A largely nonpolar helical surface edged with charges poses a problem of fit: a binder must cover the hydrophobic side chains without crowding them or stranding polar groups. Here that surface belonged to TsaB from Campylobacterales, a protein required for threonylcarbamoyladenosine formation in tRNA, and the binder was a 71-residue helical miniprotein. All structures and outcomes reflect a model's prediction of the interface, not laboratory measurement.

Target sequence: MRSVDVVVVALSTPLLVGIYEEKQLIESIESSEQSSALLPKLFEELLQRYTIDSITYANGPGSFMAIKISYLFLATLEIVKGIQLFGAWAFAFNDASPIKAMGKLYFHPTPNGVVMAPLGSQQPKPFALPLSWESIAKRSDALPNYILPAV

Starting binder: RRRRRRRRRRDDEDIERLLERLIEILREGPDSDDAFYFLKYLLRLAKGTDDPEKKARALRLIIQFFPEFVR

The predicted pose of the binder on its target:
């Protein structure tokens, strides 16, 4: 059975899932379904077709509920199936552009973290899957990254 | 030693029964069918492993996050 690495970006609609063989993107899935409905169906299908060596997911910043759903499902898979789970910064998937937070506030990347502020001149970009799996900076600490604003 | 193992196993079985009851309560509530099926799928996944330590870790993870799905 073919071995792959899987990337999940479930921070907003649409949800993105990338399948990487030999570290290159071979299939991408885009869905407007809720992650709680899609991820079980999708991974049941993927596990029948592939040996999944690792999963990388966008662990934040972003929608707290969407991140929690992704983490709970993927961490359960990690425990039960022994699939390695990595976290990745959400900004790795939108060219480091602002991410909607709440109200008129957006998450903005900084050298050492994230701040919440209104939009400046840089506009939000849609999330996208990179072609190279290796271009994604990954962390073995896959816990949700719930960003708190600096006071 | 064996008493500690039985006590830990009993605690894990208690967690499993609690999760099953909470999931059935969710089925009957006003919440989305998606939340019910998602948590039922997670419980089935956790119960599908033959490794009791992996099962226990998965059940504890699910119960840790369960209240956030019903609130």

Substitutions refer to the binder. Each mutant was compared with the parent sequence, the best design up to that point.

Mutant 1 carried Leu39Gly+Leu61Tyr. Leu39, in helix 2, had no persistent target contact, while Leu61, in helix 3, lay against target Leu72, Ala75 and Ile79. It ranked far lower and could not be placed reliably. Glycine may have destabilized the helix, or tyrosine overfilled an aliphatic site.

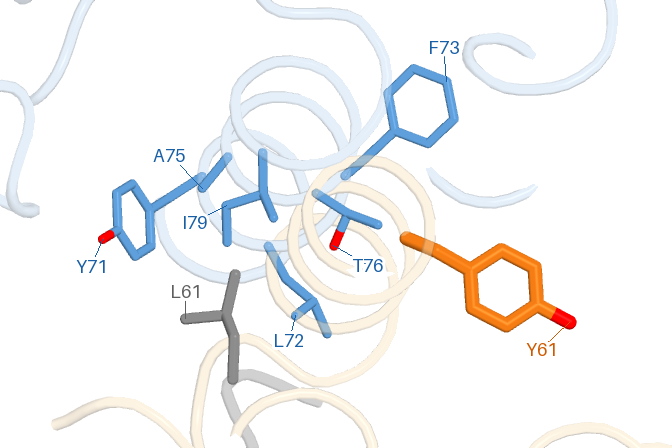
Leu61Tyr overlaid on the parent's pose near target Leu72, Ala75 and Ile79, with the old side chain gray, the new one orange and target residues blue. Dashes in these pictures mark polar contacts in a single prediction; the discussion ignores those that don't recur across predictions.

Mutant 2 combined Lys47Leu+Phe69Ile. Lys47 was off the interface, and Phe69, in helix 3, touched target Met65, Ile69 and Leu72. The modelled interaction got stronger, and this became the parent sequence. The new isoleucine kept those partners and added target Lys68, although binder Leu45 lost target Val80. A compact aliphatic group may have fitted better, but Leu47, while making no contact, could also have contributed.

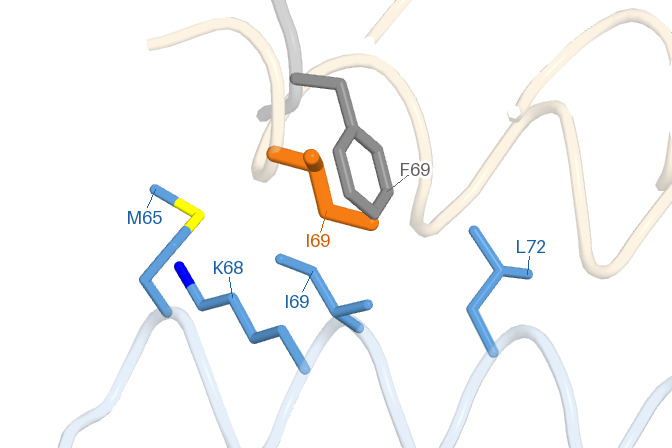
Phe69Ile beside target Met65, Lys68, Ile69 and Leu72.

In mutant 3, Arg57Tyr+Ala58Ile altered helix 3, where Arg57 rested on target Ile79 and Ala58 grazed Thr76, Ile79 and Val80. The ranking fell sharply. No dependable pose emerged, perhaps because the bulkier, stiffer pair prevented close approach.

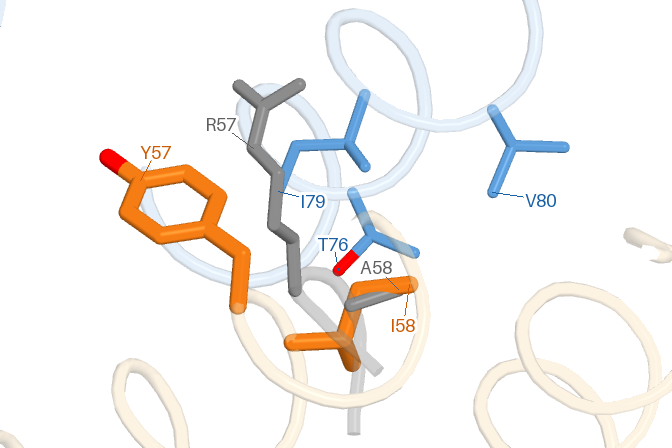
Arg57Tyr+Ala58Ile near target Thr76, Ile79 and Val80.

Mutant 4 introduced Phe38Trp+Phe66Tyr. Phe38, in helix 2, sat among target Ser36, Pro40, Ile69 and Phe73, and Phe66, in helix 3, met Leu72. The modelled interaction became much weaker. Trp38 exchanged target Phe73 for Leu72, which Tyr66 only brushed. The larger indole or the added hydroxyl may have disturbed the packing.

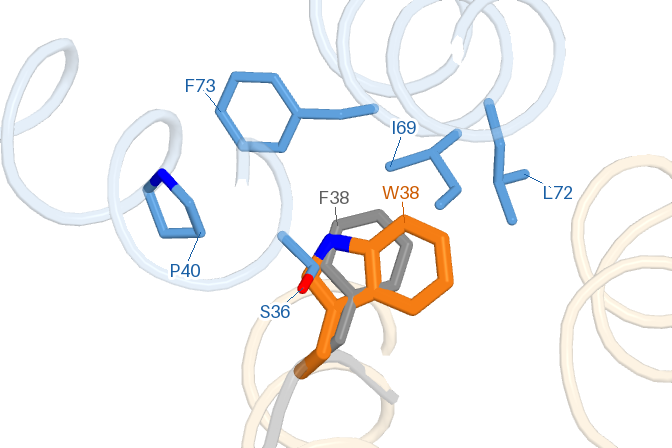
Phe38Trp among target Ser36, Pro40, Ile69, Leu72 and Phe73.

Leu45Val+Phe66Leu, mutant 5, shrank Leu45 of helix 2, which touched target Thr76 and Leu77, and Phe66, which touched Leu72. It ranked far lower. Val45 traded Leu77 for Val80, Leu66 left the interface, and binder Ile69 lost target Met65 and Lys68. The smaller residues plausibly left gaps.

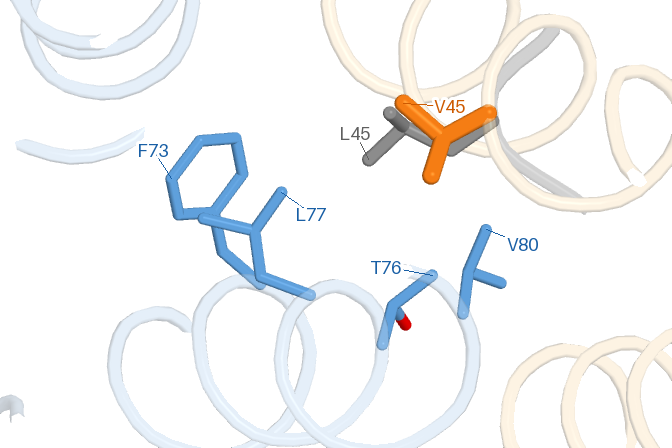
Leu45Val near target Phe73, Thr76, Leu77 and Val80.

Mutant 6, Leu45Gln+Glu68Arg, changed the same leucine and the helix 3 glutamate that formed a salt bridge with target Lys68. A weaker modelled interaction resulted. Gln45 merely skimmed target Thr76, Leu77, Val80 and Lys81, and Arg68 made only glancing contact with Met65 and Lys68. Lost hydrophobic packing and facing positive charges were both likely costs.

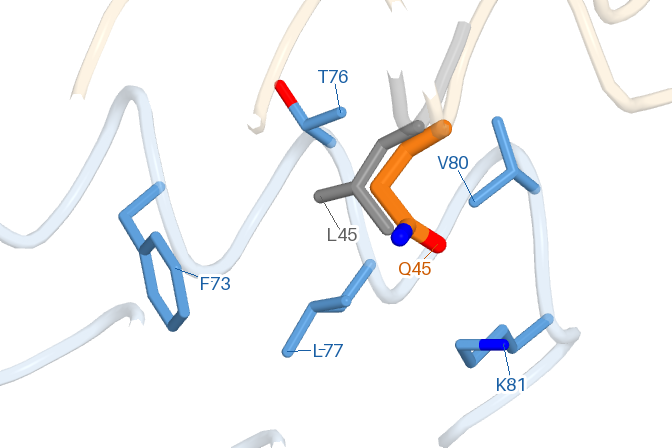
Leu45Gln near target Thr76, Leu77, Val80 and Lys81.

Mutant 7 paired Phe38Trp+Leu61Met. Phe38 held its original partners, and Leu61 now contacted target Tyr71, Leu72, Ala75 and Thr76. The design ranked far below the parent and lacked a trustworthy pose. This second setback with Trp38 cast suspicion on its bulk, without clearing the flexible methionine.

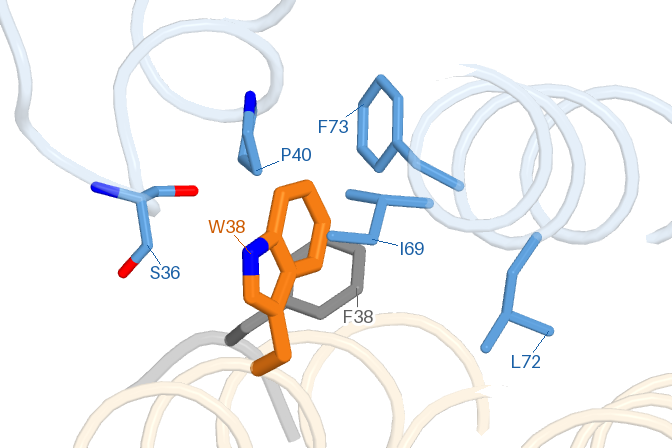
Phe38Trp with target Ser36, Pro40, Ile69, Leu72 and Phe73.

In mutant 8, Leu45Asn+Glu68Lys again replaced the residues facing target Thr76 and Leu77 and target Lys68, respectively. The modelled interaction weakened greatly. Neither new side chain held a contact, the binder shifted, and its Leu42 lost target Thr76. Polarity at 45 and charge reversal at 68 again seemed ill suited.

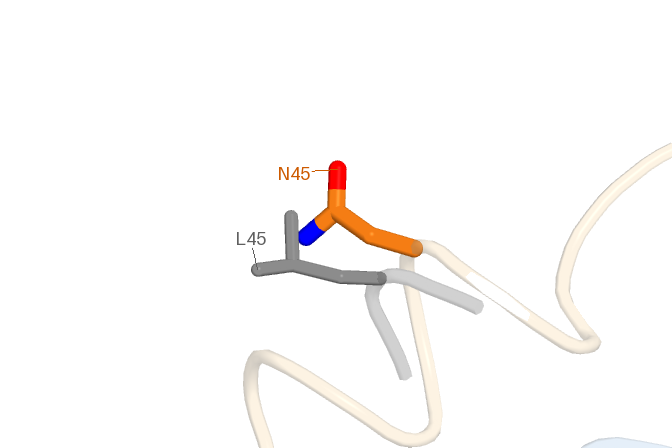
Leu45Asn, with the old binder overlaid on the new pose and no target residue near enough to draw.

Mutant 9 carried Asp12Arg+Glu28Gln+Tyr41Ser. The helix 1 residues Asp12 and Glu28 were off the interface, while Tyr41, in helix 2, leaned on target Pro40. It ranked higher and became the parent sequence. Ser41 still touched Pro40, binder Tyr37 gained target Ala37, and Leu45 gained target Phe73. Removing the ring may have let helix 2 settle closer, though the charge changes could also have mattered.

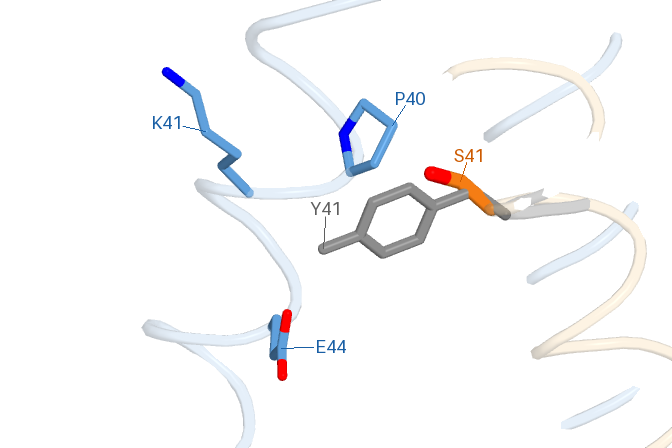
Tyr41Ser near target Pro40, Lys41 and Glu44.

Mutant 10, Lys54Ser+Phe65Met, altered helix 3, where Lys54 touched target Ile79 and Phe65 covered Tyr71 and Leu72. The ranking was essentially unchanged, so the parent stayed. Ser54 hydrogen-bonded to the target Ile79 backbone, and the methionine kept both partners while adding target Lys68. Binder Leu45 and Thr49 reached target Val80, but Glu68 lost its packing against Lys68; gains and losses perhaps cancelled.

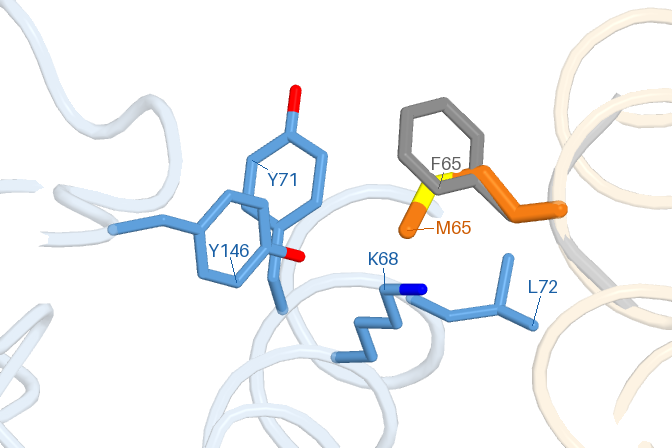
Phe65Met beside target Lys68, Tyr71 and Leu72.

Mutant 11 combined Tyr37His+Phe38Tyr+Lys54Phe. Tyr37 lay on target Ala37 and Pro40, Phe38 on Ser36, Pro40, Ile69 and Phe73, and Lys54 on Ile79. It ranked far lower, with no reliable placement. Burying a hydroxyl at 38 was one possible cause among the three changes.

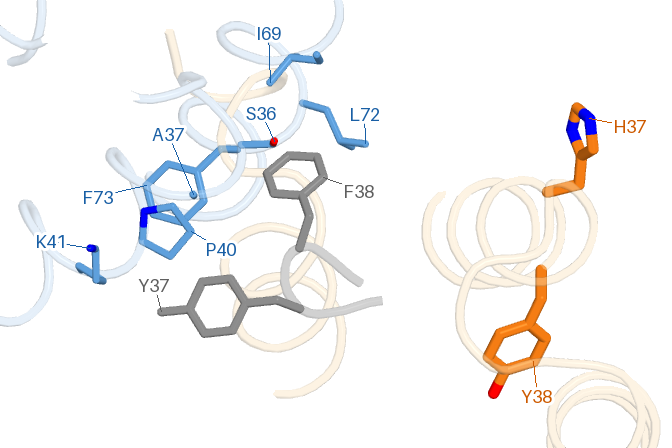
Tyr37His+Phe38Tyr overlaid on the parent's pose near target Ala37, Pro40, Ile69 and Phe73.

In mutant 12, Asp31Arg+Tyr37Phe changed a loop residue without target contact and the helix 2 tyrosine on target Ala37 and Pro40. The modelled interaction strengthened, making this the parent sequence. Phe37 kept the same partners and Arg31 had none, so contacts did not explain the gain. A ring without a hydroxyl may have suited this nonpolar patch.

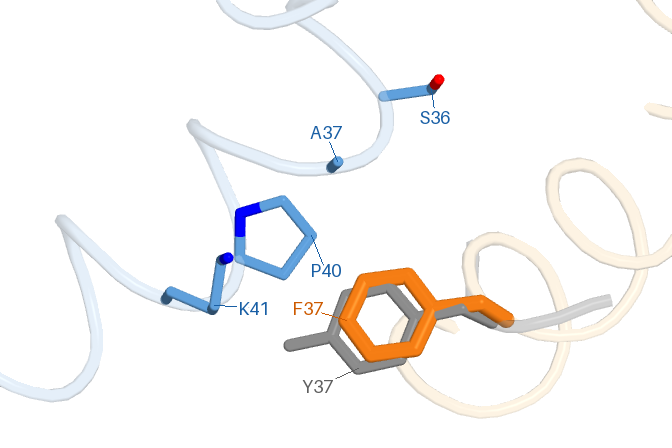
Tyr37Phe near target Ser36, Ala37, Pro40 and Lys41.

Mutant 13 introduced Leu26Glu+Leu45Ile+Phe65Leu. Leu26, in helix 1, had no target partner; Leu45 touched target Phe73, Thr76 and Leu77, and Phe65 touched Tyr71 and Leu72. Its rank dropped steeply. Both interface replacements kept their partners and Ile45 added target Val80, while binder Glu68 lost packing on Lys68. These modest changes did not account for so large a fall.

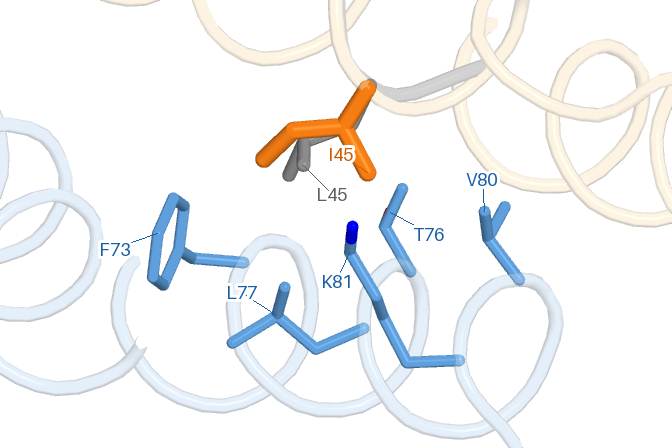
Leu45Ile among target Phe73, Thr76, Leu77 and Val80.

Mutant 14 made Leu26Glu+Leu45Ile alone, from the same parent contacts. It ranked lower, though less severely, implying that Phe65Leu had added a penalty. Ile45 again reached target Val80, and Glu68 again lost packing. Branching near the backbone may have fitted poorly at 45, or Glu26 may have destabilized the binder's fold.

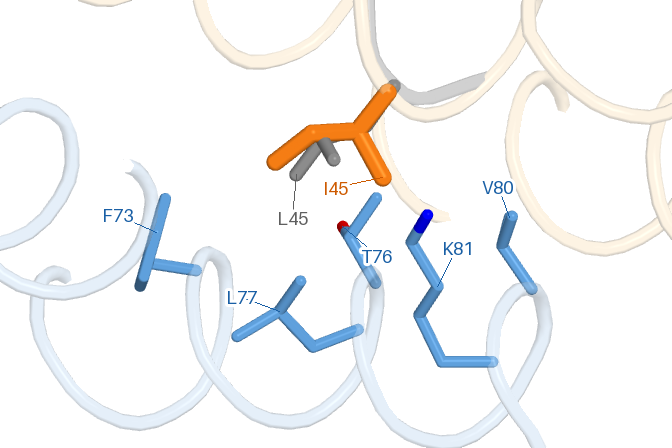
Leu45Ile with target Phe73, Thr76, Leu77, Val80 and Lys81.

Mutant 15, Arg8Asp+Arg44Lys, changed a noncontacting helix 1 residue and the helix 2 arginine paired with target Glu44. The modelled interaction held steady, and the parent was retained. Lysine preserved the salt bridge, suggesting that either cation served.

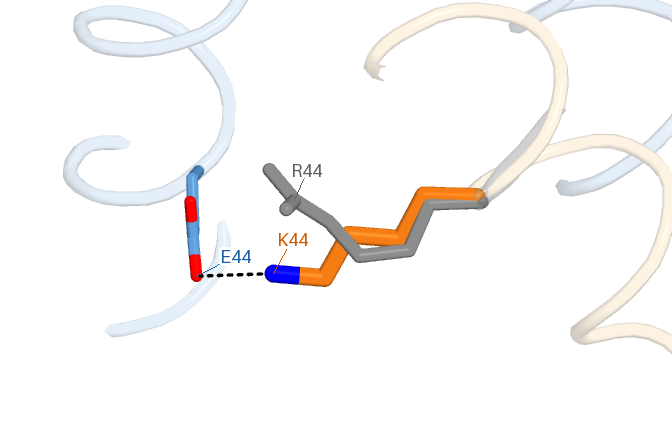
Arg44Lys opposite target Glu44.

Mutant 16 carried Phe36Thr+Leu43Met+Arg44Lys in helix 2, where only Arg44 of the three engaged the target, at Glu44. It ranked level with the parent and was not adopted. The salt bridge persisted, binder Thr49 gained target Val80, and Thr36 and Met43 stayed off the interface, consistent with little effect.

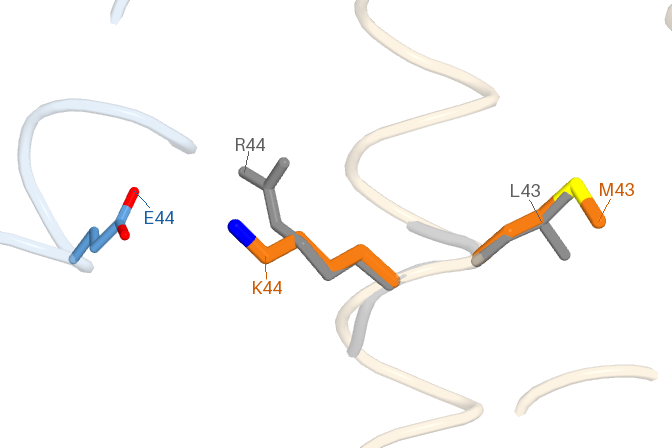
Leu43Met+Arg44Lys near target Glu44.

The best design overall was mutant 12, which accumulated Asp12Arg+Glu28Gln+Asp31Arg+Tyr37Phe+Tyr41Ser+Lys47Leu+Phe69Ile. It ranked far higher than the start, with a confidently predicted interface.

Final binder: RRRRRRRRRRDREDIERLLERLIEILRQGPRSDDAFFFLKSLLRLALGTDDPEKKARALRLIIQFFPEIVR

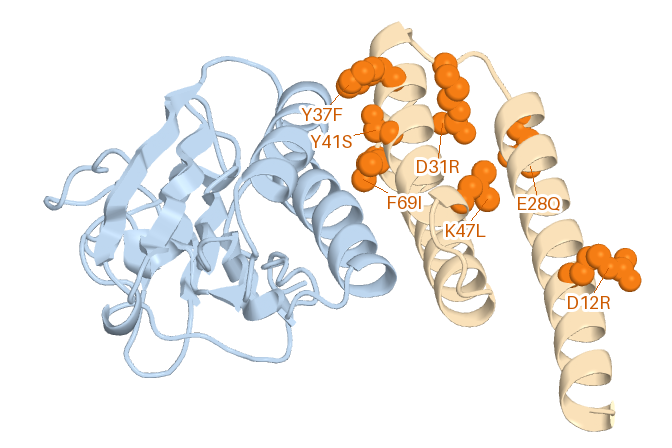
The final complex, with the target pale blue, the binder pale orange and side chains differing from the start as orange spheres.

The predictions favored a closely fitted hydrophobic face on binder helices 2 and 3: Phe37 and Phe38 around target Pro40, Leu42 and Leu45 along Phe73 and Thr76, Leu61 and Phe65 around Leu72, and the isoleucine at 69 against target Met65 and Ile69. A small residue at binder position 41 accompanied improvement, and methionine appeared tolerable at 65. At the edges, the favored design offered a cation to target Glu44 and an anion to target Lys68.

Because substitutions came in groups, individual blame remained tentative. The predictions nonetheless argued against larger or more polar rings at binder position 38, added bulk at 57 and 58, replacing the leucines at 45 or 61, leucine at 65, and positive charge at 68.